A loop tryptophan with acidic neighbours is the most distinctive residue on this face of the target, a (2Fe-2S)-binding protein from Rhodococcus oxybenzonivorans.

Target: MSHVEDGWADALELGELWEGDIIDVELHGEQILLVHHVGGEILAFQGMCPHQEVLLADGNWNDESGVLECPGHHWQFDMRTGNGLNPTGCRLYRFPVRVADEQIQVGIPSDGVRHHNRANDS

Starting antibody Fv: VH: EVQLVQSGAEVKKPGESLKISCKGSGYMFKHSIDGWVRQMPGKGLEWMGIITLGRSRTRYSPSFQGQVTISADKSISTAYLQWSSLKASDTAMYYCARAETYTRSFDFWGQGTLVTVSS VL: DIQMTQSPSSLSASVGDRVTITCRASQSIDEYLNWYQQKPGKAPKLLIYAADKLDSGVPSRFSGSGSGTDFTLTISSLQPEDFATYYCQQYYTPPITFGQGTKVEVK

The predicted pose of the binder on its target:
Amino acid sequence: MSHVEDGWADALELGELWEGDIIDVELHGEQILLVHHVGGEILAFQGMCPHQEVLLADGNWNDESGVLECPGHHWQFDMRTGNGLNPTGCRLYRFPVRVADEQIQVGIPSDGVRHHNRANDS
Amino acid sequence: EVQLVQSGAEVKKPGESLKISCKGSGYMFKHSIDGWVRQMPGKGLEWMGIITLGRSRTRYSPSFQGQVTISADKSISTAYLQWSSLKASDTAMYYCARAETYTRSFDFWGQGTLVTVSS
Amino acid sequence: DIQMTQSPSSLSASVGDRVTITCRASQSIDEYLNWYQQKPGKAPKLLIYAADKLDSGVPSRFSGSGSGTDFTLTISSLQPEDFATYYCQQYYTPPITFGQGTKVEVK
């Protein structure tokens, strides 16, 4: 369960996402992919592939390279930057993230724009 | 009611292969983590590794990396622990345990599988 | 690896006694600590998660406390069914590690 405080929503406890892991969450209508990189950095990106309506978390994750391959058409993303690698020229939306009191929190935009979905509403 | 049922006890010789199983039933959480725990006779608990059933991502304890294979079949809610060549030192009780993906507080345990490896 | 050290390794107690078991982590694990009970011939059973939270169905005589490196499991009034071996386990970082266990025996 998550709640919002000061524009931040609780996603996971820190111990629930180990270094080298990815996991997806849905927070306040946003599909979000969390990445805990080797080295300790925690980042949050849109959870839907910008090419298709598929979950990026279902893709092929390589924690050594930091590359995530979408399960649909095998688009590849550098998960330290969100940049597309194959093809280039696309970028995953990046959510603000912080750790407070052992809780991973994600900044949820209030601008009314759906940052993680490229497809029309079903 | 959540239940984890492990395959039955095994008596093997050194050099033989073995695959034991852990089948879950009666739960409704979206994702689960299966963990394998070894308990040698008269000894404490040793964590061998984990696998996420939904995405088959594994993480091994360094002591067991390369010594065993953890795998899963999500469609039947079953995890496996496998040896390619058993040693006498593999004689132990093996437990599977499960938790929701976001916790590593294992509140569901199988009954254990006793593996005896002797010449 | 985070080493978990339990004290004592064993103890003798009578029904009704207050029993205290400690667990020390080799580095801070915040609150990411579980306690398990294991009776002979049985699988472990989760008692406490996140250092101080009782699992469902666990009697209230069990309590956990601590954060960081020092943790305590307390049984306020030992019952006959509480004679068992108790393990702490950290999940702050892989690999998951257990304490060596504390056996609680009848006096």

None of these binders has been made or tested; structures and binding effects alike are predictions. Binder residues are labelled heavy or light and numbered sequentially along each chain, and all others are the target's. Each candidate is built on the incumbent, the best design so far, and compared with it.

## Candidate 1: heavy A99L

In the presence of heavy A99L, predicted binding appears diminished. The substitution adds hydrophobic bulk at the base of CDR-H3, but neither this variant nor the starting design docks convincingly, so no contact explains the result.

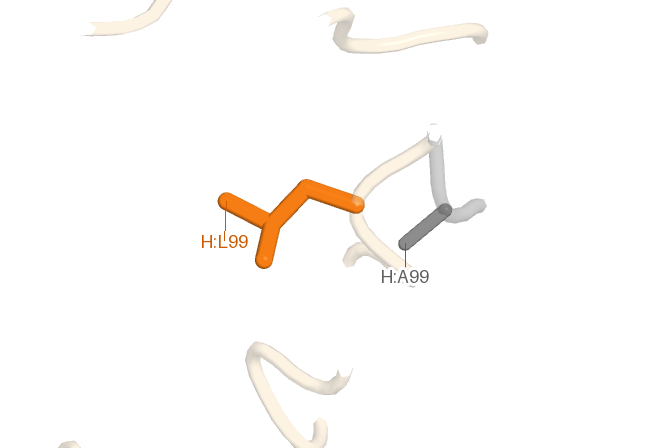
Heavy A99L, with the old binder laid onto the new pose and no target residue near enough to draw; close-ups show old side chains gray, new ones orange and the target blue. Here and below, any dashes link polar atoms that lie close in one sampled model; the discussion ignores those that don't recur across predictions.

## Candidate 2: heavy R104Y

The heavy R104Y variant is predicted to bind less strongly. An aromatic ring replaces a positive charge in CDR-H3, but without a reliable pose the reason is uncertain.

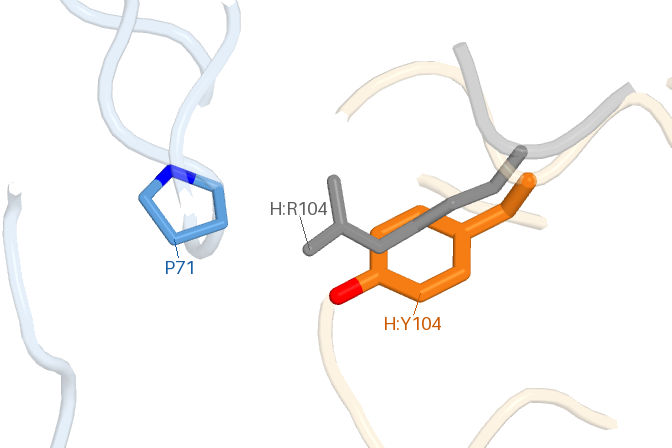
Heavy R104Y near target P71, with the old binder laid onto the new pose.

## Candidate 3: light Y32V

Light Y32V is predicted to impair binding. CDR-L1 gives up a ring and a hydroxyl, though the placement is again too uncertain to interpret. The starting design remains the incumbent.

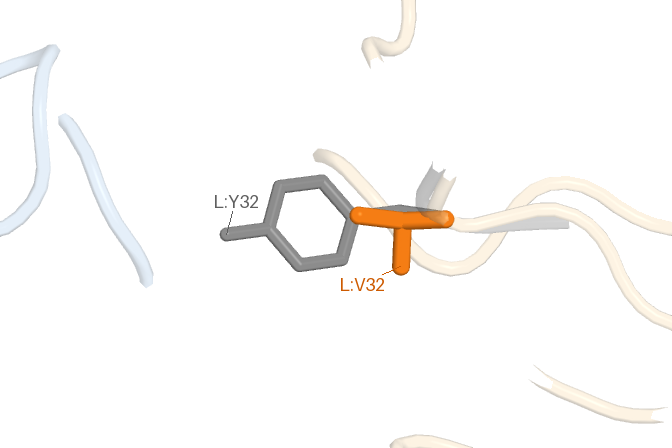
Light Y32V, with the old binder laid onto the new pose and no target residue near enough to draw.

## Candidate 4: heavy T101Y

Heavy T101Y seems to enhance predicted affinity greatly, and a credible pose now emerges. The CDR-H3 tyrosine lies against L17, D21 and I23, hydrogen-bonding to D21 and the W18 backbone. A long ring with a polar tip plausibly suits this mixed surface, spanning more than threonine could. This becomes the incumbent.

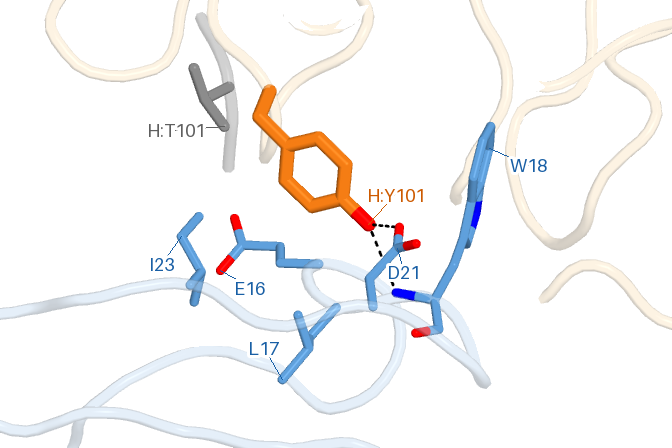
Heavy T101Y with target E16, L17, W18, D21 and I23.

## Candidate 5: light P94N

Under light P94N, the computed affinity moves downward. Both residues rest against W18 from CDR-L3. Heavy I33 and Y101 gain contact with W18 and heavy R59 pairs with D63, while heavy Y102 leaves E16. These shifts do not explain the decline; perhaps proline's rigidity matters.

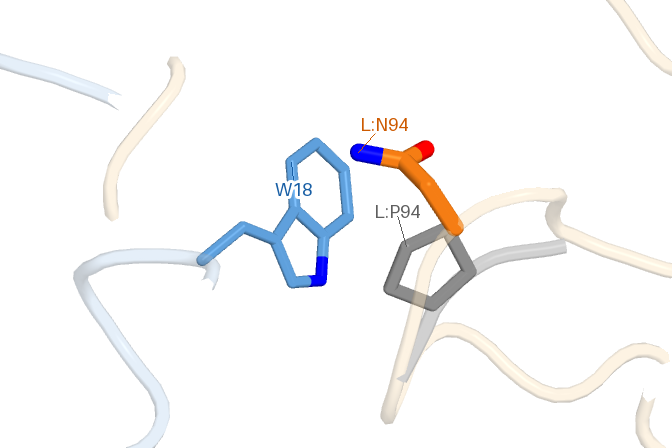
Light P94N beside target W18.

## Candidate 6: heavy R104Y

In the presence of heavy R104Y, now alongside heavy Y101, predicted binding appears sharply diminished. The arginine lies against W18 and hydrogen-bonds to the backbone of helical G15 and E16; with tyrosine, the model no longer settles on a pose. A flexible cation presumably suits this backbone and the neighbouring indole better.

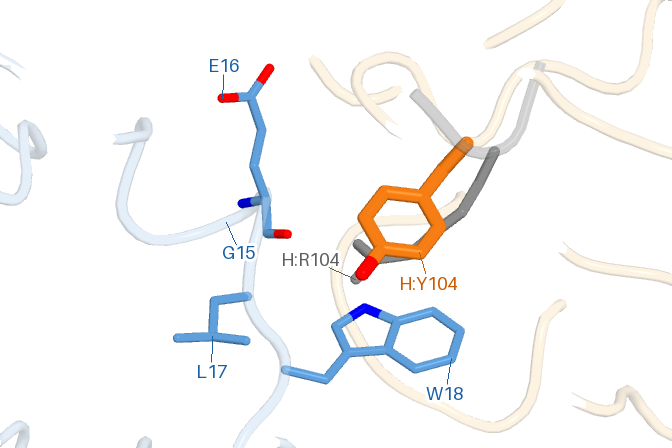
Heavy R104Y with target G15, E16, L17 and W18, the variant laid onto the earlier design's pose.

## Candidate 7: heavy H31R/light P94I

The heavy H31R/light P94I variant is expected to bind less strongly. In CDR-H1, arginine keeps the I23 contact but trades histidine's hydrogen bonds to the D24 side chain and backbone for a salt bridge, while heavy R55 loses its own bridge to D24. Light I94 still meets W18, but light Y92 loses its backbone hydrogen bond to that residue. Either substitution could be responsible.

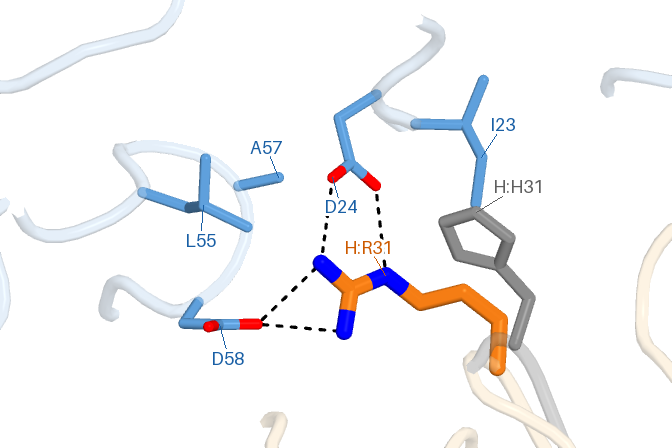
Heavy H31R with target I23, D24, L55, A57 and D58.

## Candidate 8: heavy K30R/R104K

Heavy K30R/R104K is predicted to improve binding. Lysine at heavy 30 pairs only with D24, whereas arginine's broader head bridges D24 and D58, and the side chain also meets L55. Heavy K104 gives up the G15 hydrogen bond but retains the E16 backbone and W18. Elsewhere, heavy R57 pairs with D63 and heavy Y102 shifts from E16 toward D24 and V25. The credit cannot be divided, and both substitutions enter the incumbent.

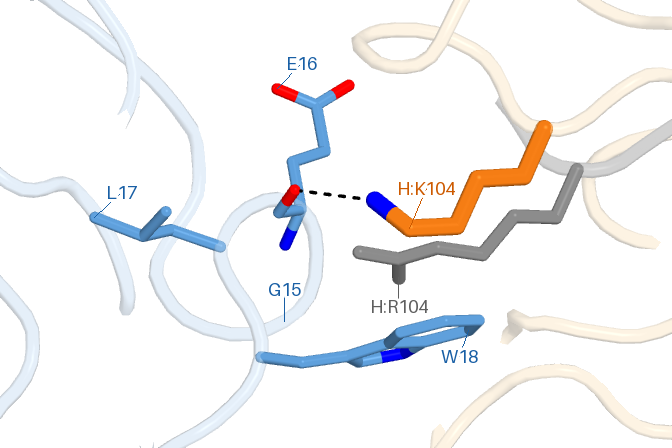
Heavy R104K with target G15, E16, L17 and W18.

## Candidate 9: light Y32I/T93S

Light Y32I/T93S seems to diminish predicted affinity severely. The tyrosine lies over G15 and hydrogen-bonds to its backbone and to E13; isoleucine makes neither bond and only grazes G15. Light 93 merely brushes W18 with either side chain, so the lost tyrosine is the likelier cause, though it is not isolated here.

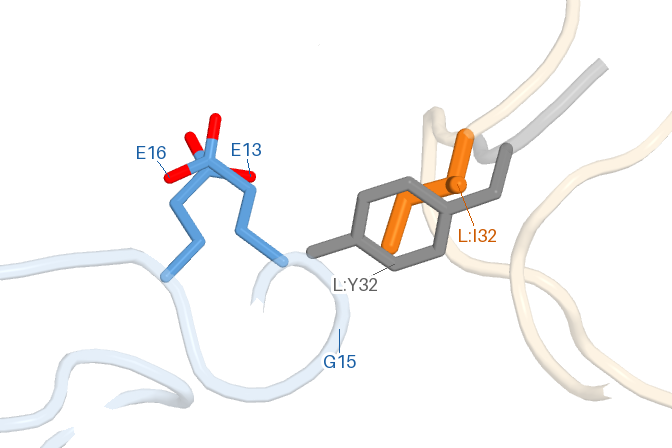
Light Y32I with target E13, G15 and E16.

## Candidate 10: heavy R30K/light Y32P

Under heavy R30K/light Y32P, the computed affinity moves far downward. The lysine scarcely reaches D24, giving up both salt bridges and L55, while the proline makes no lasting contact with the target. Two sets of polar interactions vanish together, so their separate costs are unknown.

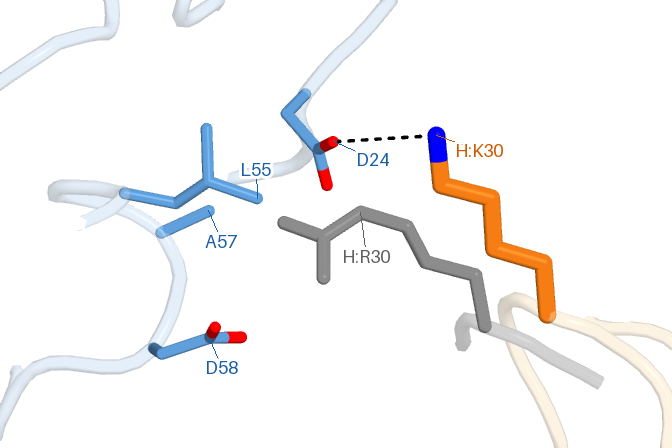
Heavy R30K with target D24, L55, A57 and D58.

## Candidate 11: heavy R55Y

In the presence of heavy R55Y, predicted binding appears essentially unaffected. This CDR-H2 tyrosine keeps arginine's contact with I22, adds a hydrogen bond to its backbone and reaches W61, while light Y32 loses its bond to G15. The position apparently tolerates either large side chain, and the incumbent stands.

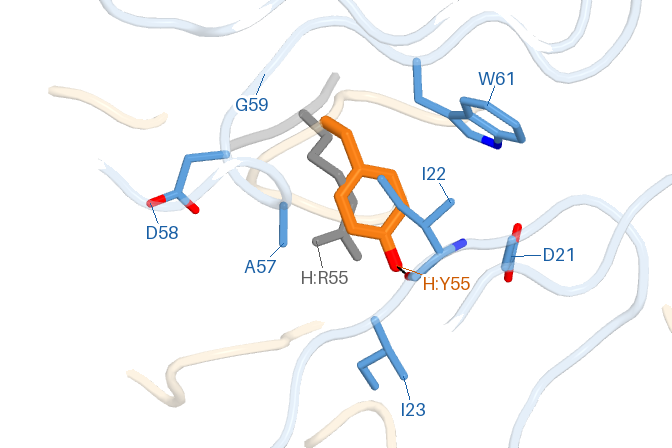
Heavy R55Y with target D21, I22, I23, A57, D58, G59 and W61.

## Candidate 12: heavy G54R

The heavy G54R variant is expected to bind much less strongly. Where the CDR-H2 glycine just skims D58, arginine forms salt bridges with D24 and D58. However, heavy R30 loses D24, and heavy H31 loses its I23 packing and D24 hydrogen bond. The newcomer seems to crowd out CDR-H1, competing for acids that already have partners.

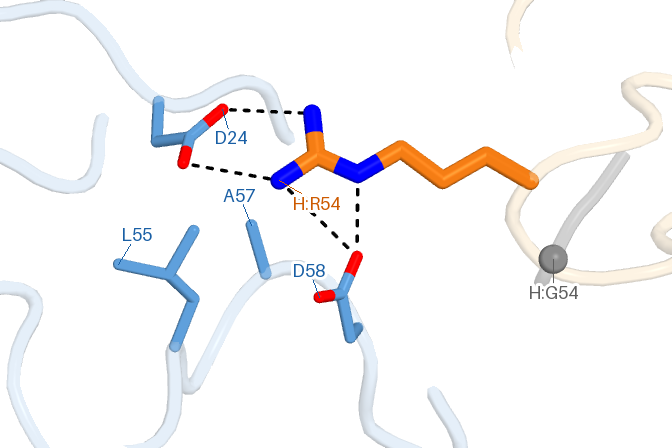
Heavy G54R with target D24, L55, A57 and D58.

## Candidate 13: heavy Y102I

Heavy Y102I is predicted to improve binding. The isoleucine keeps tyrosine's contacts with L12 and I23 and adds E16, giving up V25 and a hydrogen bond to the D24 backbone. Light Y32 also loses its bond to G15. A compact aliphatic side chain may simply fit these hydrophobic strand residues better. This becomes the incumbent.

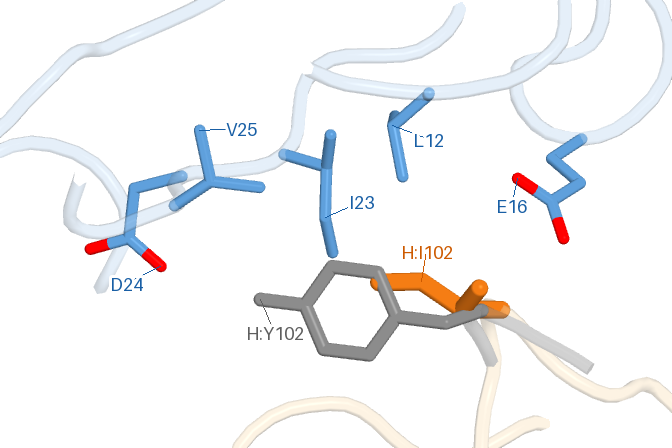
Heavy Y102I with target L12, E16, I23, D24 and V25.

## Candidate 14: heavy Y101H

Heavy Y101H seems to diminish predicted affinity. Histidine preserves the D21 hydrogen bond and the packing against D21 and I23, but loses L17 and the W18 backbone bond; heavy I33 also slips off W18. The smaller ring is probably too short to span the site.

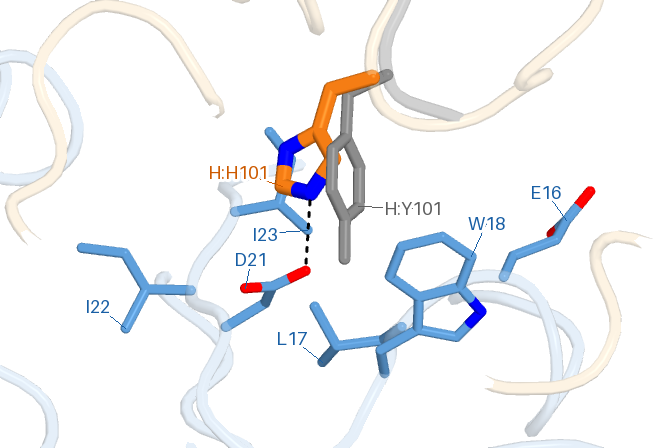
Heavy Y101H with target E16, L17, W18, D21, I22 and I23.

## What the target wants

The best design is candidate 13, carrying heavy K30R/T101Y/Y102I/R104K. It has a confidently modelled interface and is predicted to bind far better than the start.

Final design: VH: EVQLVQSGAEVKKPGESLKISCKGSGYMFRHSIDGWVRQMPGKGLEWMGIITLGRSRTRYSPSFQGQVTISADKSISTAYLQWSSLKASDTAMYYCARAEYITKSFDFWGQGTLVTVSS VL: DIQMTQSPSSLSASVGDRVTITCRASQSIDEYLNWYQQKPGKAPKLLIYAADKLDSGVPSRFSGSGSGTDFTLTISSLQPEDFATYYCQQYYTPPITFGQGTKVEVK

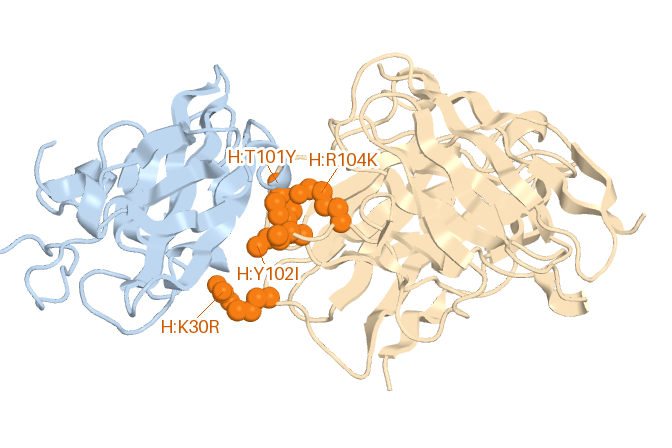
The final complex, with the target pale blue, the binder pale orange and side chains that differ from the start as orange spheres.

The predictions favor enclosing W18, here with heavy I33, I50, R59 and K104 and light P94 and I96, plus backbone hydrogen bonds from light Y91 and Y92. Beside it, they favor tyrosine at heavy 101 to link the W18 backbone with D21, and a compact hydrophobe at heavy 102 against L12 and I23. Heavy 104 does well with a flexible cation, and light 32 with a tyrosine reaching E13.

The surrounding acids take positive partners in the model: heavy R30 for D24 and D58, R57 for D63, R59 for D21 and framework K74 for D58. Heavy 55 accepts arginine or tyrosine over I22. Light D30 and E31 sit near the like-charged E102 and E13, a possible liability left untested.

The predictions argue against tyrosine at heavy 104, a shorter residue at heavy 101, and replacing light Y32 or P94. They also favor keeping heavy H31 and G54, since further arginines around D24 appear to displace existing contacts.